User: The target is a DUF424 family protein from Desulfurococcaceae.

Target sequence: MGSRVRVYVKRYEVQGEVVVAACDEDVLGLRLVDQEANVVLDIDPRFYKGDLVDIEKAVEVLSNATIGNIAGENIVRIAIDRGLVHPEAVLRVKGVPVAMFTRI

Starting binder sequence: PTFDLSGNKELRARLGKAVLAVDPNFDPENEAYGLIVELYENEGEVIVAYSVVFPPKGDVEKATLSLLVEFKRILKEEAKKVLAAERAAQ

A model of the two together, with the target as the first chain:
């Protein structure tokens, strides 16, 4: 099978917002601790574990979000390419990127 | 244009206070990775791209959603101020 990138994607409707959580398949459930920076990134399935889809579908869902919250190298890279996330706003914890965005 | 709001101490305090309401162990003074905020325009839309790292507690889904909505409220107010100030300076 060729390189098929899969992304968990979960859509929420809350208080007039469309919130989309997404993360690469391989980072779901990781708890990453950077003690020097005093930062804990918890890629908690209770928030991120939605449908497991091709990355192209995940980006489509994310593109319709009013608020996005994403983790993992593949989904973050494509979000940057689509202008949903600014590369300067990406935080890395133990090499795993996380980013959020909101449309104003 | 891109506006870097990461050095805005008042904004940082507002975002940290929102996190403290759901996580009393959150330390907004010491989380150097915890606040990056960039305001920019993409294809005619104004976007705030940011990173605020907060380990959710209790009901993770509800706490996270509540925070993201509150973050948007805070960030929208700040974005409006920045954009208005930039127009006045033109």
């Amino acid at each position: 099978m060729g390189s098929r990138v899969r992304v968990y994607v979960k859509r929420y409707e809350v208080q007039g917002e469309v919130v989309v959580a997404a993360c690469d398949e391989d980072v779901l459930g990781l708890r990453l601790v950077d003690q020097e920076a005093n930062v804990v990134l918890d890629i908690d399935p209770r928030f991120y574990k939605g449908d497991l889809v091709d990355i192209e579908k995940a980006v489509e869902v994310l593109s319709n979000a009013t608020i996005g919250n994403i983790a993992g190298e593949n989904i973050v890279r494509i979000a940057i390419d689509r202008g949903l996330v600014h590369p300067e706003a990406v935080l890395r914890v133990k090499g795993v990127p996380v980013a959020m965005f909101t449309r104003i | 244009p891109t506006f870097d709001l990461s050095g805005n101490k008042e904004l940082r305090a507002r975002l940290g206070k929102a996190v403290l309401a759901v996580d009393p162990n959150f330390d907004p003074e010491n989380e150097a990775y915890g606040l990056i905020v960039e305001l920019y325009e993409n294809e005619g839309e104004v976007i705030v791209a940011y990173s605020v790292v907060f380990p959710p507690k209790g009901d993770v889904e509800k706490a996270t959603l509540s925070l993201l909505v509150e973050f948007k409220r805070i960030l929208k107010e700040e974005a409006k101020k920045v954009l208005a100030a930039e127009r006045a300076a033109q």

All structures and outcomes here are computed predictions, with nothing measured in an experiment.

What does Y50E do to the binder?

Reply: Y50E ranks far lower than the starting design. Y50, on the binder's second strand, pairs its backbone with target M100 and packs against M100, F101 and T102. E50 keeps no steady contact, and the binder adopts a different pose. A charged carboxylate is probably a poor replacement for a ring on this largely nonpolar surface. The starting design remains the template, the best so far, on which substitutions are made.

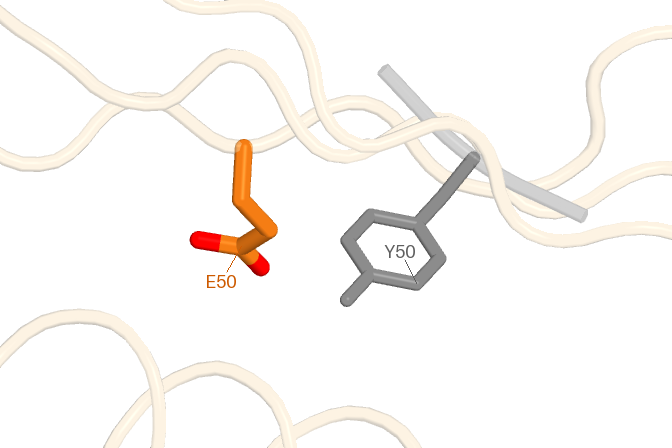
Y50E is shown with the old binder overlaid on the new pose, the old side chain gray and the new one orange; target residues, blue in close-ups, are too distant to appear. Throughout, dashed lines are the polar contacts of just the one model drawn; the text goes by what most predictions agree on, which may be fewer bonds.

User: What about A49S?

Reply: A49S outperforms the template in silico. On the second strand, A49 rests against target V85 and H86. Serine preserves that packing and adds a hydrogen bond to the H86 backbone, although binder Y50 loses contact with target T102. The likely benefit is a polar bond gained with little extra bulk. This design becomes the template.

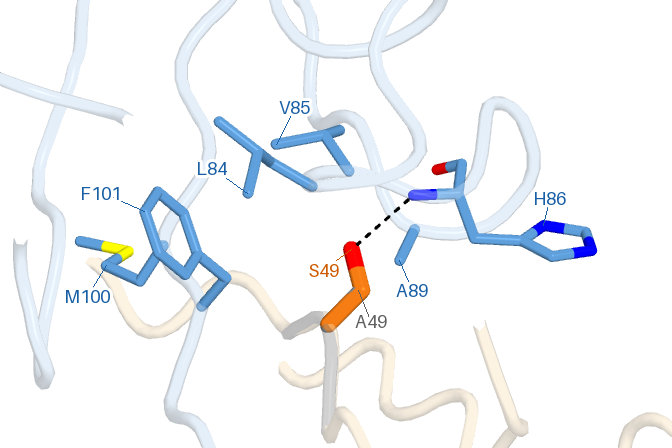
A49S is shown among target L84, V85, H86, A89, M100 and F101.

User: And S49M at the same position?

Reply: The S49M design is expected to be a weaker binder. Methionine reaches target L84 as well as V85 and H86, but gives up serine's hydrogen bond. Binder T2 also loses target H86, and binder E38 loses target H86 and E88, suggesting that the longer side chain disturbs its surroundings. S49 stays.

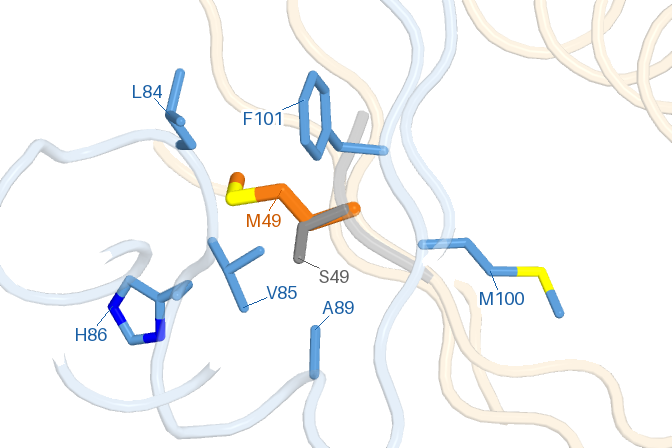
S49M appears with target L84, V85, H86, A89, M100 and F101.

User: How does Y50F fare?

Reply: Y50F ranks about level with the template. Phenylalanine retains the backbone pairing with target M100 and the packing against M100 and F101, and also touches T102. Taken with Y50E, this suggests that the ring matters and its hydroxyl is dispensable. The template keeps Y50.

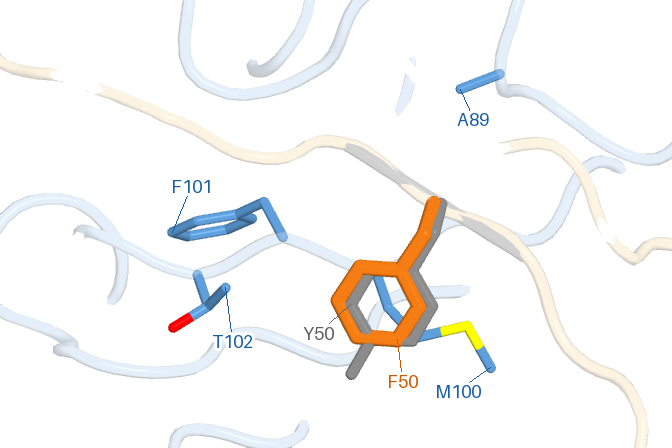
Y50F is drawn beside target A89, M100, F101 and T102.

User: What happens with N30D?

Reply: N30D leaves the ranking essentially unchanged. In a binder loop, N30 only grazes target N38, whereas aspartate forms a hydrogen bond with it. That bond may offer little over the ones both groups could make with water. N30D is not carried forward.

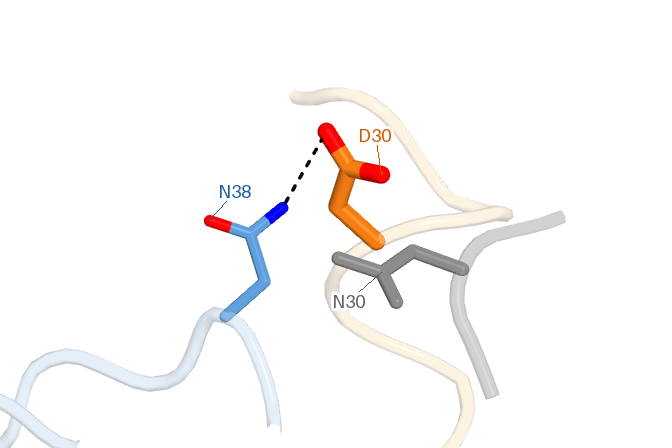
N30D is shown next to target N38.

User: What is the effect of P55K?

Reply: With P55K, the design is expected to be a stronger binder. The loop proline has no steady target contact, while lysine forms a salt bridge with target D42, despite lying near the positive charge of target R31. Elsewhere, binder N30 gains a hydrogen bond to the backbone of target A37, and binder Y33 and V52 meet target V39 and M100, respectively. Binder L68 loses target F47. Both the charge pair and a resettling of the loop may contribute. The template now carries A49S/P55K.

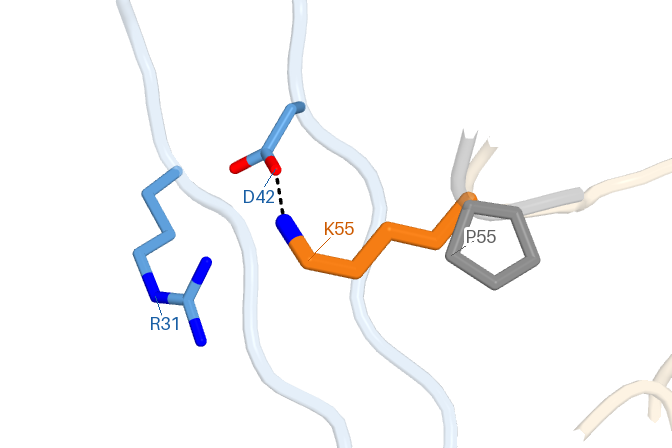
P55K is shown with target R31 and D42.

User: And V46P?

Reply: V46P underperforms in silico by a wide margin. V46, on the second strand, packs against target I104 and pairs with its backbone. Proline has no lasting target contact, and the pose changes. Since proline lacks an amide hydrogen and restricts backbone geometry, it probably disrupts the pairing between binder and target strands. V46 is retained.

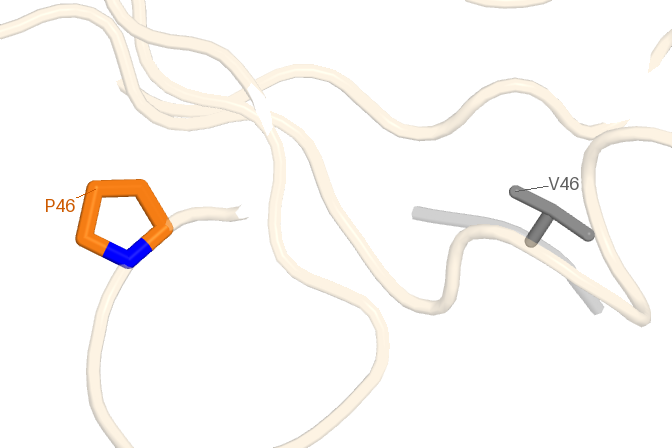
V46P is shown with the old binder overlaid on the new pose and no target residue near enough to draw.

User: What does I47V do next door?

Reply: I47V performs much like the template in silico. Binder I47 only brushes target G83, L84, F101, T102 and R103, and the shorter valine still brushes L84, F101 and T102. With such light contact, one methyl group seems to matter little. I47 stays.

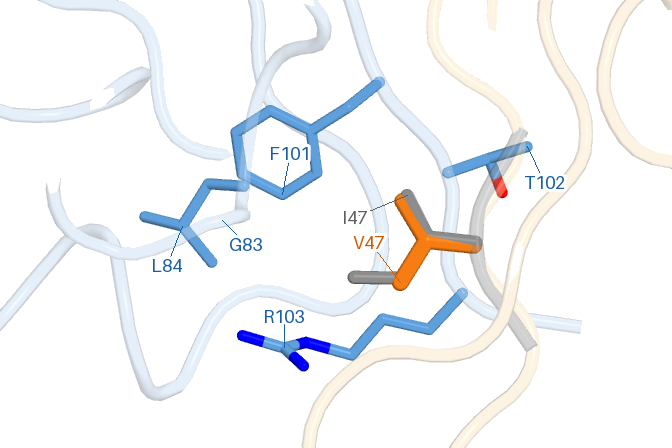
I47V appears among target G83, L84, F101, T102 and R103.

User: How about E38F/K55R together?

Reply: E38F/K55R ranks higher. On the binder's first strand, F38 contacts target H86, E88 and A89 as glutamate does, but brings no negative charge near E88. In the loop, R55 keeps the salt bridge with target D42, remains near R31 and adds packing against V40.

Binder A32 also meets target V39, while binder Y33 and E61 gain hydrogen bonds to the target's N38 backbone and Y12, respectively. Binder N42 loses its bond to the backbone of target G83. Reduced repulsion and added packing are both plausible causes, but neither substitution is tested alone. Both enter the template.

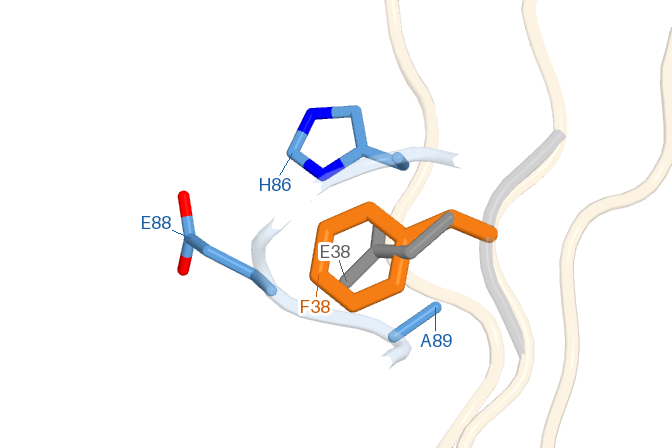
E38F is shown against target H86, E88 and A89.

User: What comes of Y33Q?

Reply: Predicted binding is about the same with Y33Q. The loop tyrosine bonds to the backbone of target N38 and leans on V39, whereas glutamine only skims N38, V39 and L91. Binder A32 and V52 lose their packing too, so these contacts appear to contribute little. The template is unchanged.

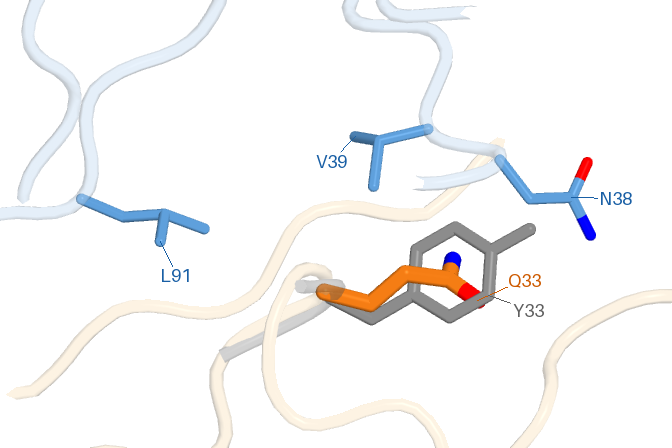
Y33Q is drawn with target N38, V39 and L91.

User: And Y40F/I47Y?

Reply: Y40F/I47Y ranks on a par with the template. On the first strand, F40 still packs around target H86 but lacks the hydroxyl that bonds to the target backbone from G83 to H86. Y47 extends its position's packing from target L84 to F101 and R103, and forms a hydrogen bond with R103, while binder E45 loses its salt bridge to that arginine. Gains and losses may cancel, or each may be small. Neither substitution is kept.

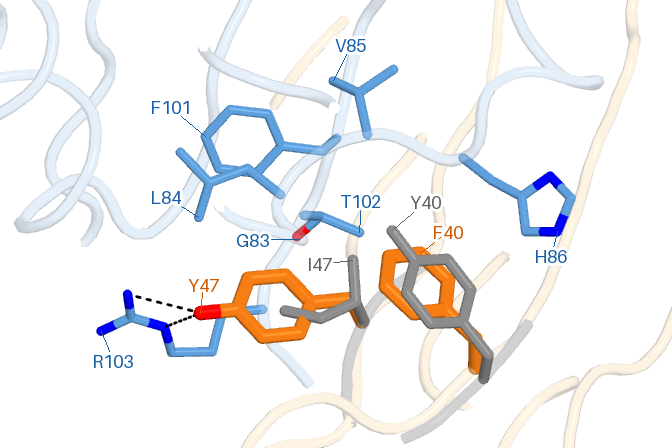
Y40F/I47Y is shown with target G83 to H86 and F101 to R103.

User: What about reversing a charge with E61K?

Reply: E61K makes no appreciable difference to the ranking. On the binder's second helix, E61 forms a salt bridge with target K10, and both bonds to and packs against Y12. Lysine retains only the packing. The contacts do not explain why the reversal costs so little. E61 stays.

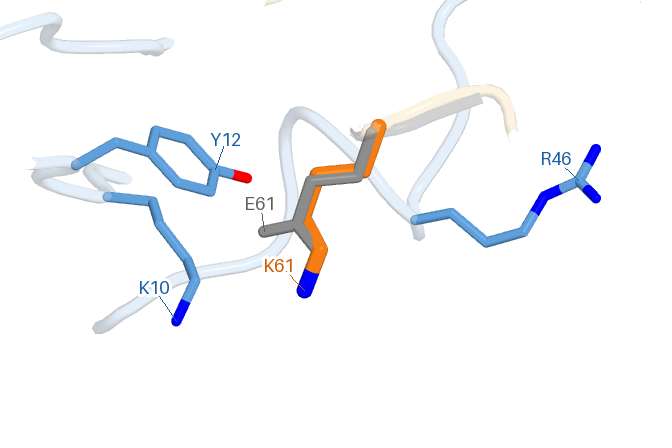
E61K appears near target K10, Y12 and R46.

User: How does E45Y compare?

Reply: The E45Y design is expected to bind about as well as the template. E45, on the second strand, forms a salt bridge with target R103, which tyrosine hardly touches. The charge pair seems dispensable, perhaps because water competes for both partners. The template keeps E45.

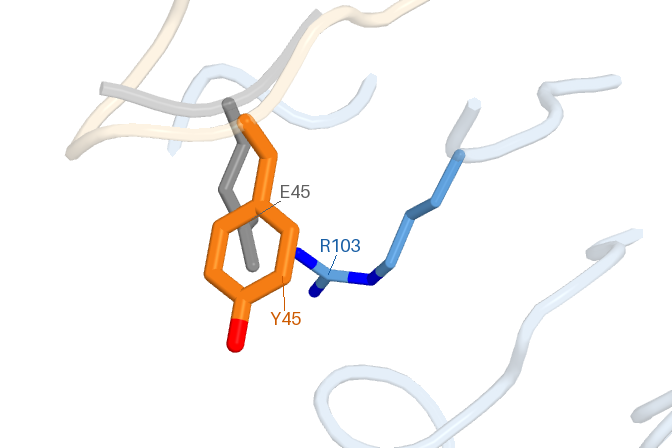
E45Y is shown beside target R103.

User: What does F38W do?

Reply: F38W roughly matches the template in silico. Tryptophan covers target H86, E88 and A89 just as phenylalanine does, and binder E61 loses its hydrogen bond to target Y12. The larger ring apparently fits but finds no new partner. F38 remains.

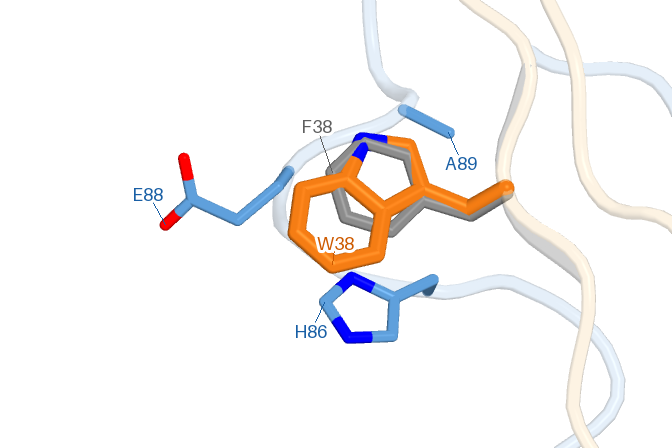
F38W is drawn against target H86, E88 and A89.

User: And Y33H?

Reply: The ranking holds steady with Y33H. Histidine reproduces tyrosine's hydrogen bond to the backbone of target N38 and its packing against V39, as another polar ring plausibly would. Together with Y33Q, this points to a tolerant loop position. Y33 stays.

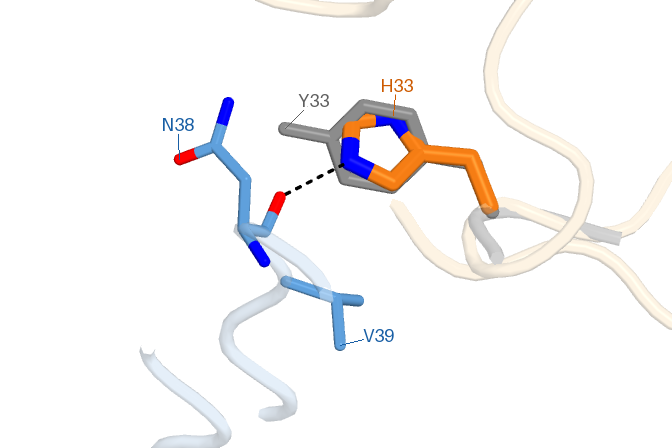
Y33H is shown with target N38 and V39.

User: What happens with Y40L/L68I?

Reply: Y40L/L68I ranks about the same as the template. L40 touches only target H86, giving up tyrosine's backbone hydrogen bonds, and binder N42 loses target R82 and G83. On the second helix, I68 keeps leucine's contacts with target F47 and I67 and adds V19 and N69. The extra helix packing might offset the strand's losses, but the pair cannot establish that. Neither is adopted.

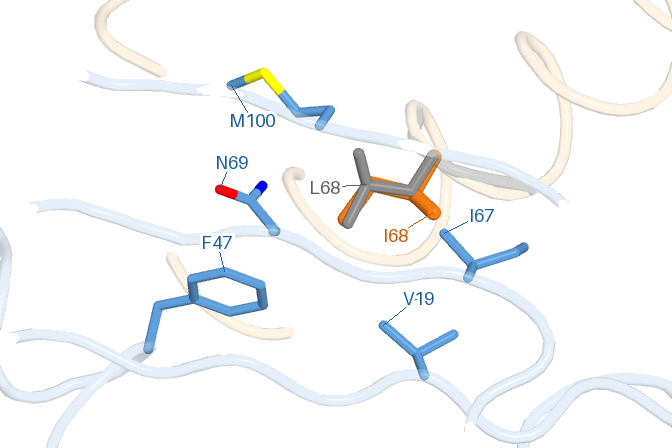
L68I appears among target V19, F47, I67, N69 and M100.

User: How about Y33I/Y40H?

Reply: No clear change in binding is predicted for Y33I/Y40H. I33 loses the bond to the backbone of target N38 and only grazes V39 and L91. H40 lies against target V85 and H86 without tyrosine's hydrogen bonds. This again suggests that neither tyrosine's hydroxyl is essential. The template stands.

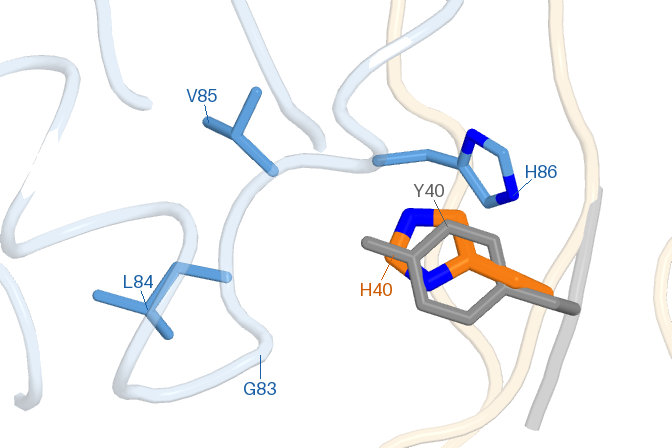
Y40H is shown alongside target G83, L84, V85 and H86.

User: Which design is best overall?

Reply: The E38F/A49S/P55R design, which ranks far higher than the start and has a confidently predicted interface.

Its sequence: PTFDLSGNKELRARLGKAVLAVDPNFDPENEAYGLIVFLYENEGEVIVSYSVVFRPKGDVEKATLSLLVEFKRILKEEAKKVLAAERAAQ

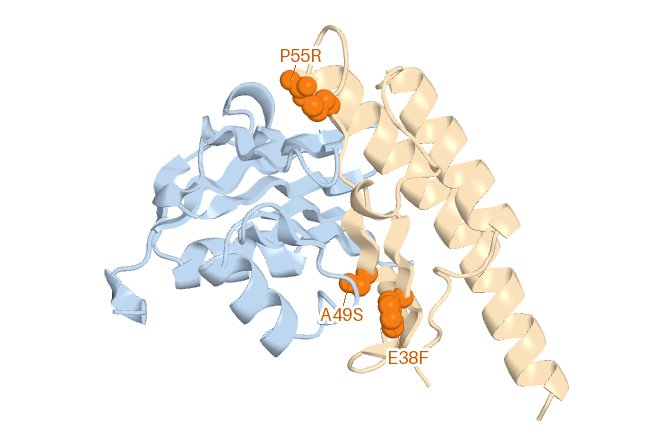
The whole final complex is shown with the target pale blue, the binder pale orange and the side chains that differ from the start as orange spheres.

User: What does this target want from a binder?

Reply: The predictions favor a binder strand whose V46, V48 and Y50 pair backbones with target I104, T102 and M100. Valine suits such a strand, and either tyrosine or phenylalanine serves at position 50. Alongside it, the binder's helix lays nonpolar L65 and L68 on the patch formed by target Y12, V19, F47 and I67, while binder K72 pairs with target E17, though these helix contacts are largely untested.

Around that core, the predictions favor a small hydrogen-bonding serine at binder position 49, facing the backbone of target H86, and a long positive side chain at position 55, facing target D42. An aromatic ring at binder position 38 fits over target H86, E88 and A89, although its gain is seen only together with K55R. Binder positions 30, 33, 40, 45, 47 and 61 tolerate the substitutions tried, so an extra hydrogen bond or salt bridge does not by itself promise a higher rank.

They disfavor a side chain as long as methionine at binder position 49 and, most strongly, proline at 46 or glutamate at 50, each of which changes the modelled pose.